The target is Oxytocin-neurophysin 1.

Target sequence: SPAPSRQCLPCGPGGKGRCFGPSICCGDELGCFVGTAEALRCQEENYLPSPCQSGQKACGSGGRCAAAGICCSPDGCRSDPACDPEAAFSQH

Starting binder: MSLEVIKKFREFHKKNELPKLKKGEALIIFEAPDGDIYVESRSQKKLEEMKKYFKKFEEETGIKLKAEQEGNVIKYERQ

Predicted starting complex, target first:
């Protein structure tokens, strides 16, 4: 069975973000902060005993949708329309 | 250049709220290891709001930045 996972630590202004990597903090109202002060707390995950995974939808190679239109993996974040919210605009 | 700029930007950011993100906008702020700051958004309106935000930063700190925009990405570096 898959290992149990929890969402990673909250981060960013008002705690409205979640960690998506050791230097990545994202939230739907925030966008993504990569390497900034908002993401510094995310390094604390290295000292927690249980694994974590934030985000519901897989995207790209090894990534998760971290905010609207943004896909993040441990290596960084990029714009990705696959992570846009489901909407009436779907063409297919 | 990079340590001082990043330290002052983080202090400025603590006191000055970023422009709010509207539904459907994407925003990525990346502080690169060399100290340059990149802002990416597919919303040109959001990019203009961010330009005003960084102009206020320059005015309050006295730090002068060179902004180079290519498509959806603005690169800020110290002159």
């Amino acid at each position: 069975s898959p290992a149990p996972s929890r969402q990673c630590l909250p981060c960013g202004p008002g705690g409205k973000g979640r960690c998506f990597g050791p230097s990545i903090c994202c939230g739907d109202e925030l966008g993504c902060f990569v390497g900034t002060a908002e993401a510094l707390r995310c390094q604390e995950e290295n000292y927690l005993p249980s694994p974590c995974q934030s985000g519901q939808k897989a995207c790209g190679s090894g990534g998760r949708c971290a905010a609207a239109g943004i896909c993040c993996s441990p290596d960084g974040c990029r714009s990705d329309p696959a992570c846009d919210p489901e909407a009436a605009f779907s063409q297919h | 250049m990079s340590l001082e700029v990043i330290k002052k930007f983080r202090e400025f950011h603590k006191k000055n709220e970023l422009p709010k993100l509207k539904k459907g906008e994407a925003l990525i702020i990346f502080e690169a290891p060399d100290g340059d700051i990149y802002v990416e958004s597919r919303s040109q309106k959001k990019l203009e709001e961010m330009k005003k935000y960084f102009k206020k930063f320059e005015e309050e700190t006295g730090i002068k930045l060179k902004a180079e925009q290519e498509g959806n990405v603005i690169k800020y570096e110290r002159q």

Every structure and binding outcome here is a computer prediction rather than a measurement.

## Design 1: I28G

The binder's Ile28, in its first strand, rests against the target's Ile70, Cys77 and Arg78. What happens when I28G removes its side chain?

Result: The design ranks far lower than the starting binder and has no reliable placement on the target. Glycine probably leaves a nonpolar patch uncovered and loosens the strand.

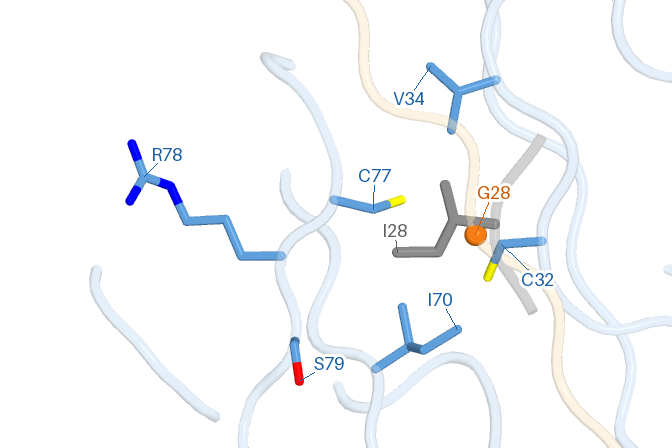
I28G near the target's Ile70, Cys77 and Arg78, with the old side chain gray, the new one orange and target residues blue. The close-ups each come from a single predicted structure, whose polar contacts are dashed; the text follows the consensus of the predictions, so the two can differ.

## Design 2: E31H

The binder's Glu31 makes a backbone hydrogen bond with the target's Val34 and lies against Gly35 and Thr36. How does E31H fare?

Result: It ranks lower, and its position on the target is uncertain. Histidine could make the same backbone bond, so the side chain's shape or lost negative charge may be responsible.

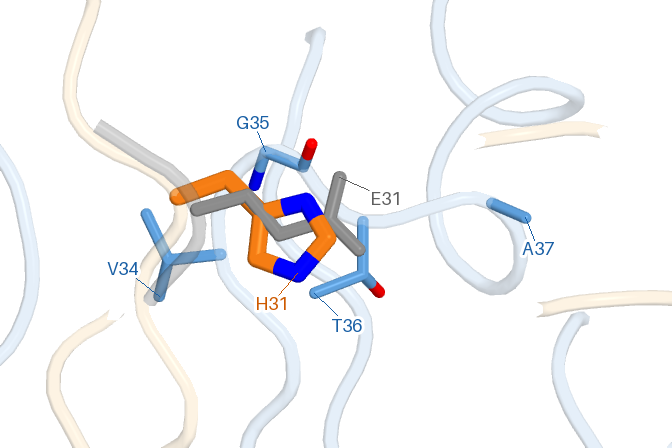
E31H beside the target's Val34, Gly35 and Thr36.

## Design 3: L21F and F30W

The binder's loop residue Leu21 touches the target's Glu29 and Leu30, while its strand residue Phe30 meets Val34. What if both grow?

Result: The pair ranks lower, with no dependable binding arrangement. Crowding is plausible, but either mutation could cause it.

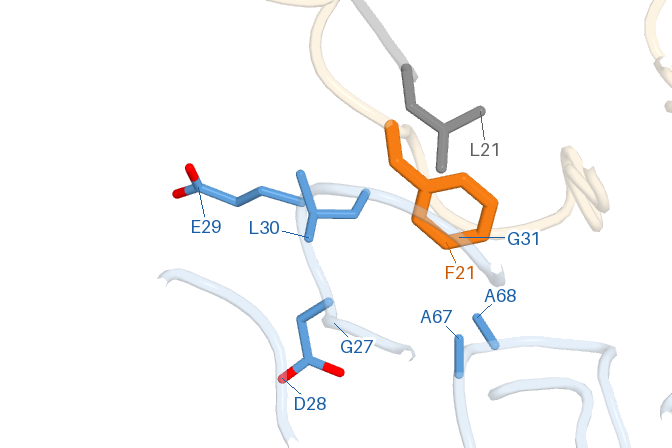
L21F near the target's Glu29 and Leu30.

## Design 4: L21F

What does L21F do alone, replacing the leucine that lies against the target's Glu29 and Leu30?

Result: Again the design ranks lower and cannot be placed reliably. The aromatic ring may be too bulky here. Since L21F suffices for a drop, the effect of F30W remains unknown.

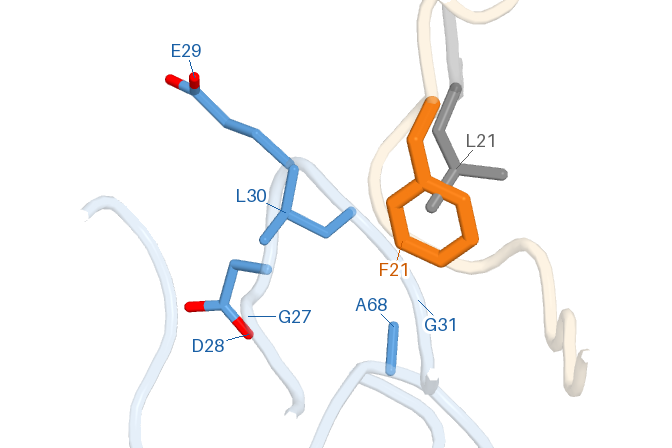
L21F with the target's Glu29, Leu30 and Gly31.

## Design 5: A26M

Ala26, in the loop before the binder's first strand, touches the target's Ile70. How does a longer side chain do?

Result: A26M ranks far higher and becomes the incumbent, the best design so far. Met26 reaches the target's Ser79 as well as Ile70, although the binder's Glu40 loses its hydrogen bond to Ser79. Flexible, nonpolar methionine likely fills space that alanine leaves empty.

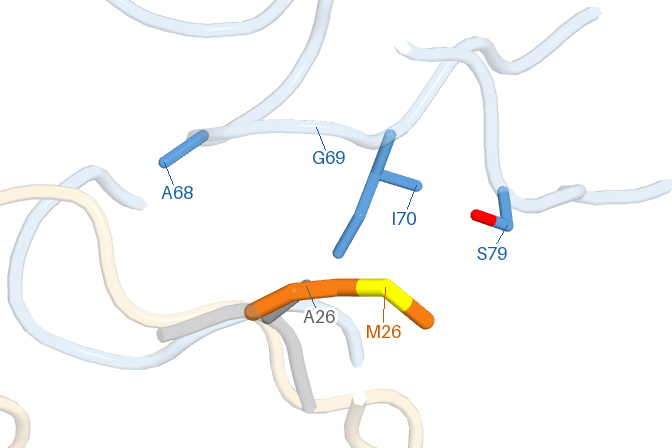
A26M beside the target's Ile70 and Ser79.

## Design 6: I28V and E40Y

The binder's Ile28 covers the target's Ile70, Cys77 and Arg78, and Glu40, in its second strand, now only grazes Ser79. What comes of shrinking the first and making the second aromatic?

Result: This design ranks far lower than the incumbent, without a trustworthy placement. Valine may underfill the patch, as glycine seems to, but tyrosine could also interfere.

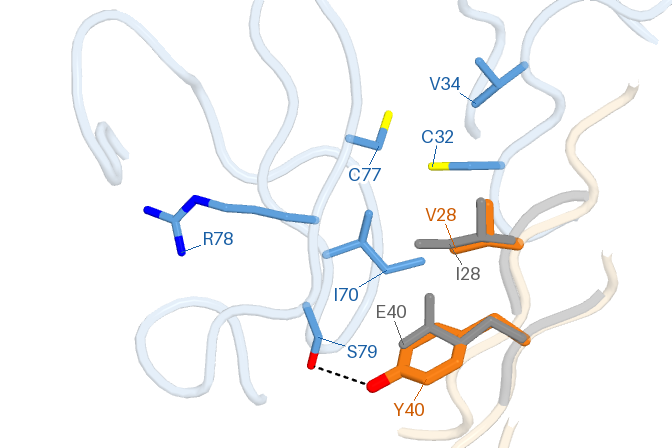
I28V and E40Y near the target's Ile70, Cys77, Arg78 and Ser79.

## Design 7: M26Q and R42I

The binder's Met26 contacts the target's Ile70 and Ser79, and its loop residue Arg42 forms a salt bridge with Asp84. What if the first turns polar and the second nonpolar?

Result: The ranking falls far lower, and no clear binding arrangement emerges. Glutamine is less suited to a greasy neighbor and isoleucine cannot form a salt bridge, so either could contribute.

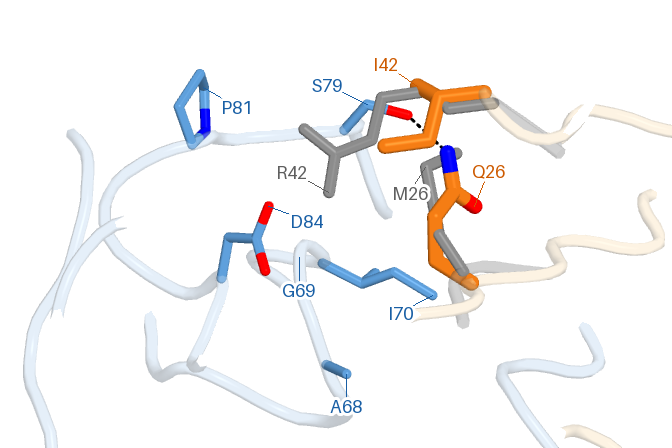
M26Q and R42I near the target's Ile70, Ser79 and Asp84.

## Design 8: L27F and I29M

In the binder's first strand, Leu27 makes a backbone hydrogen bond with the target's Cys32. Ile29 bonds likewise with Cys32 and Val34 and touches Phe33. How do phenylalanine and methionine compare?

Result: Together they rank higher, and both enter the incumbent. The backbone bonds persist, Phe27 adds contact with the target's Phe33, and Met29 extends to Thr36. Fuller packing around Phe33 probably helps, though the credit cannot be divided.

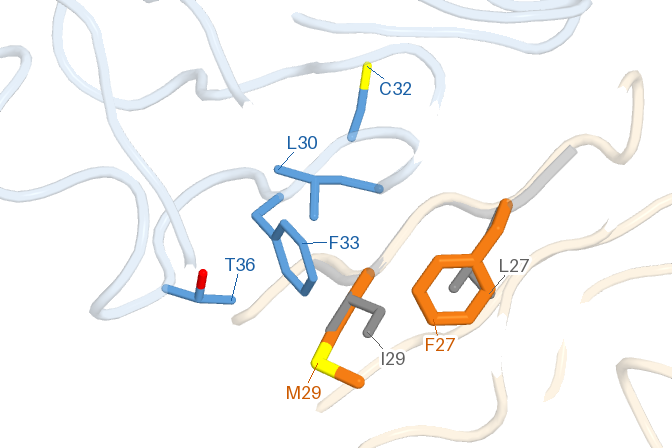
L27F and I29M around the target's Cys32, Phe33 and Thr36.

## Design 9: M29I and E31R

The binder's Met29 touches the target's Phe33 and Thr36, while Glu31 touches Thr36 and bonds to Val34's backbone. What follows from restoring isoleucine and reversing the charge at 31?

Result: The combination ranks far lower. Both positions keep their backbone bonds but lose contact with Thr36. The drop echoes E31H, although the reversion may share responsibility.

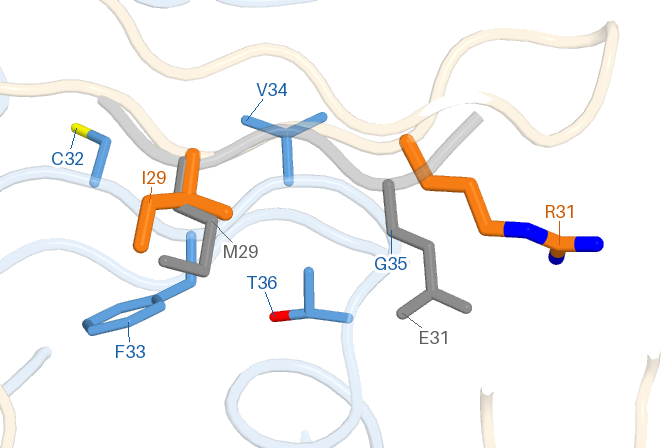
M29I and E31R along the target's Phe33, Val34 and Thr36.

## Design 10: I6L and L21P

Ile6, in the binder's first helix, has no lasting target contact, whereas Leu21 meets the target's Glu29 and Leu30. Do I6L and L21P matter?

Result: The design ranks about level with the incumbent, which stays. Pro21 keeps leucine's contacts and Leu6 remains uninvolved. Elsewhere, the binder's Phe27 gains the target's Gly31 and Ile28 loses Cys77. Compact proline appears tolerable in this loop.

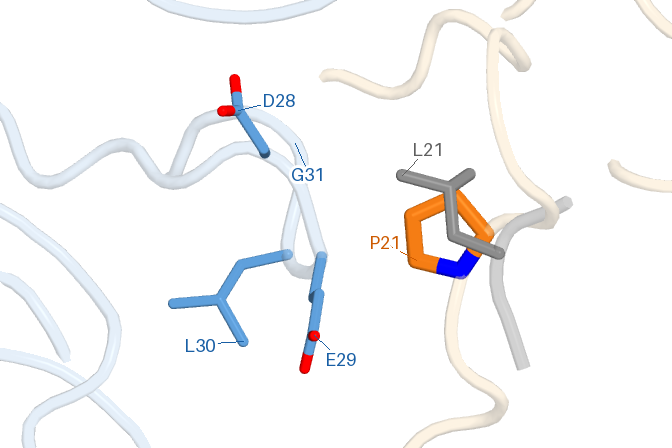
L21P beside the target's Glu29 and Leu30.

## Design 11: E25F and E31K

The binder's loop residue Glu25 brushes the target's Ala68, and Glu31 engages Val34 and Thr36. What happens when both acids are replaced?

Result: This one ranks far lower, and the binder shifts. Phe25 finds no stable partner, and Lys31 only skims Val34 and Thr36, losing the backbone bond. The binder's Ile6 and Arg10 gain contacts, but His13 loses its hydrogen bond to the target's Glu38, Leu18 leaves Phe33, and Leu21 leaves Glu29. Position 31 again looks sensitive, though E25F is not tested separately.

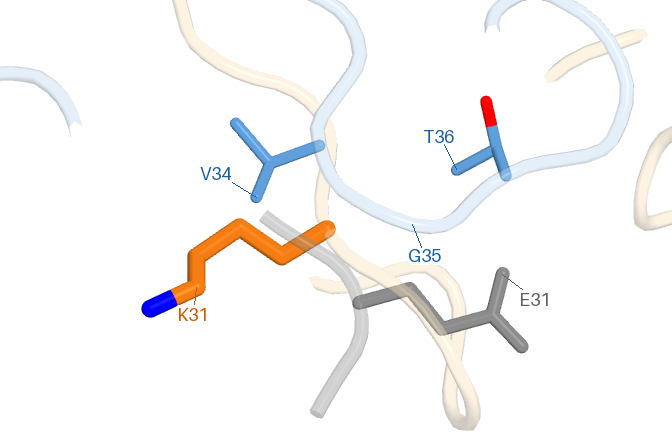
E31K near the target's Val34, Gly35 and Thr36.

## Design 12: L21P and F30E

The binder's Leu21 lies against the target's Glu29 and Leu30, and Phe30 against Val34. How does proline fare alongside a new glutamate?

Result: The design ranks higher and takes over as incumbent. Both positions retain their partners. The binder's Phe27 gains the target's Gly31, and Arg42 adds hydrogen bonds to Ser79 and the backbone of Gly69. Proline's neutral showing with I6L hints that Glu30 contributes, but neither mutation is isolated.

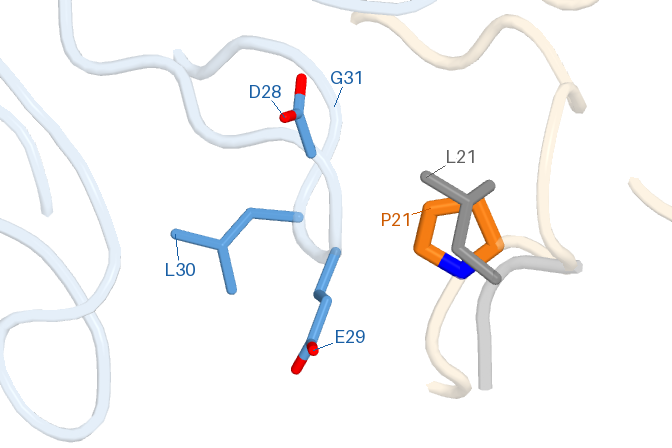
L21P against the target's Glu29, Leu30 and Gly31.

## Design 13: F27L and Q44K

The binder's Phe27 touches the target's Gly31 and Phe33, while Gln44, in its second helix, makes no regular contact. What do leucine and lysine change?

Result: They rank lower. Leu27 keeps only its backbone bond to the target's Cys32, Lys44 remains unengaged, and Arg42 loses its bond to Gly69. The missing aromatic packing is the likelier cause, though Q44K may matter too.

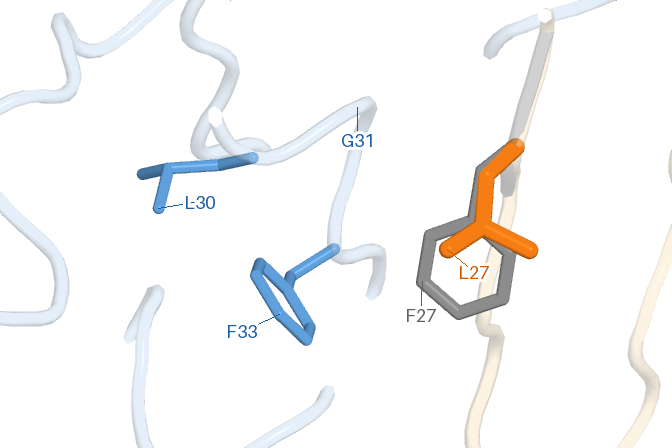
F27L near the target's Gly31 and Phe33.

## Design 14: L18P

Leu18, in the loop after the binder's first helix, rests on the target's Phe33. What does proline do here?

Result: L18P ranks higher, giving a new incumbent. Pro18 still meets Phe33, and the binder's Glu17 now touches the target's Pro13, while Met29 loses Thr36. Proline may stiffen the loop in a useful shape.

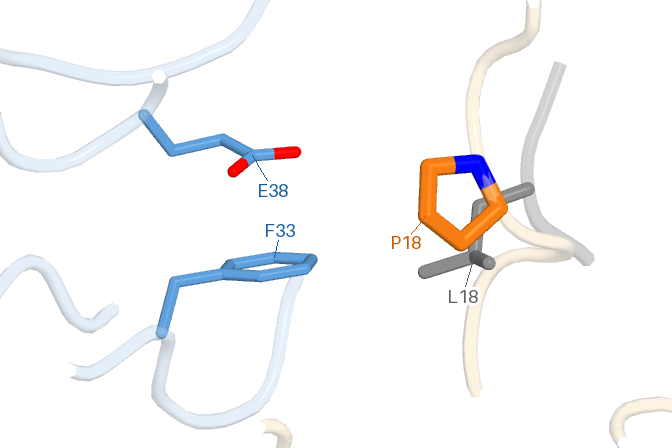
L18P near the target's Phe33 and Glu38.

## Design 15: P21K and E30S

The binder's Pro21 contacts the target's Glu29 and Leu30, and Glu30 contacts Val34. How do a long, positive lysine and a short serine perform?

Result: The pair ranks far lower. Lys21 keeps proline's partners and adds the target's Gly31 and a hydrogen bond to Asp28's backbone, while Ser30 only grazes Val34 and Thr36. A looser loop or poorer coverage of Val34 may outweigh the new contacts.

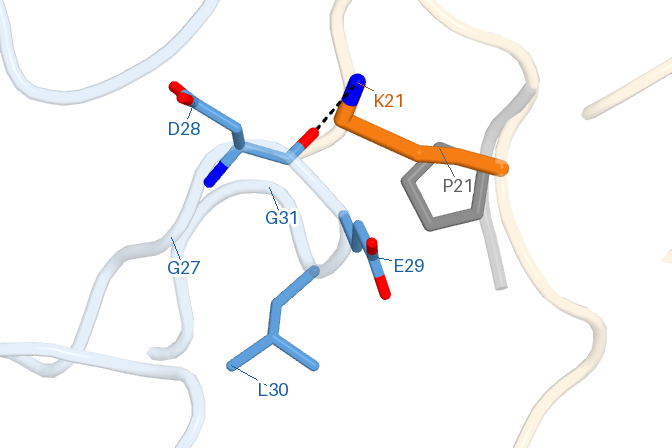
P21K near the target's Asp28, Glu29, Leu30 and Gly31.

## Design 16: H13L

His13, in the binder's first helix, lies against the target's Glu38 and hydrogen bonds to it. What is the effect of leucine?

Result: H13L ranks lower. Leu13 still touches Glu38 but cannot form the bond, which probably explains the drop. The binder's Met29 and Glu31 regain the target's Thr36 without making up the difference.

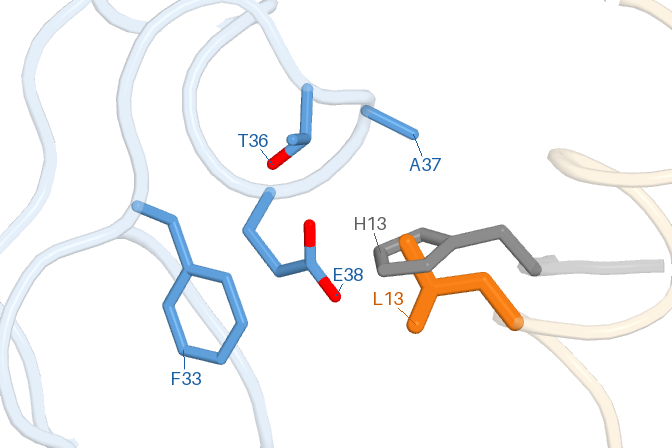
H13L beside the target's Glu38.

## Design 17: F27Y and R42Y

The binder's Phe27 meets the target's Gly31 and Phe33, and Arg42 holds Ser79 by a hydrogen bond and Asp84 by a salt bridge. What if both become tyrosine?

Result: The design ranks far lower. Tyr27 keeps Phe33 but loses Gly31, and Tyr42 merely leans on Ser79. The binder's Met26 and Ile28 gain contacts, while Glu17 leaves the target's Pro13. Losing the salt bridge is a plausible cause, but the mutations are not separated.

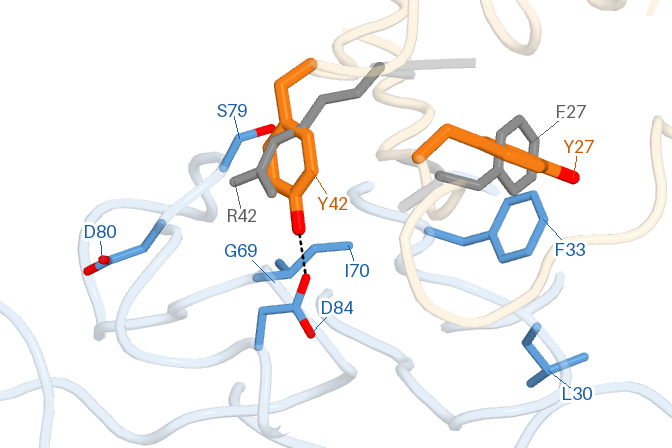
F27Y and R42Y near the target's Phe33, Ser79 and Asp84.

## What the target wants

The best overall is Design 14, which carries L18P, L21P, A26M, L27F, I29M and F30E. It ranks far higher than the start, and its interface is predicted with confidence.

Final binder: MSLEVIKKFREFHKKNEPPKPKKGEMFIMEEAPDGDIYVESRSQKKLEEMKKYFKKFEEETGIKLKAEQEGNVIKYERQ

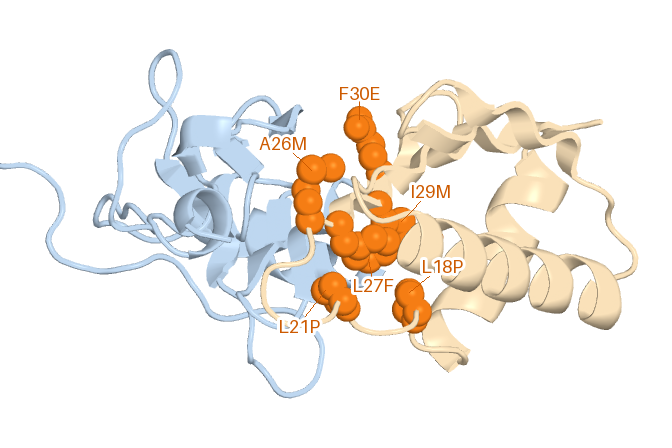
The final complex, with the target pale blue, the binder pale orange and side chains that differ from the start as orange spheres.

The predictions favor a binder strand whose residues 27, 29 and 31 pair through their backbones with the target's Cys32 and Val34. Around it they favor nonpolar packing: Met26 and Ile28 on the target's Ile70 patch, and Phe27, Met29 and Pro18 around its Phe33. Binder position 21 suits proline or leucine, and glutamate serves at 30, against the target's Val34.

Among polar residues, the predictions favor keeping the binder's His13 for the target's Glu38, Arg42 for Asp84 and Ser79, and glutamate at 31. They disfavor glycine at 28, phenylalanine at 21, leucine at 13 and histidine at 31. Valine at 28, glutamine at 26, serine at 30, a positive charge at 21 or 31, and replacing Arg42 also look risky, though that evidence comes only from paired mutations.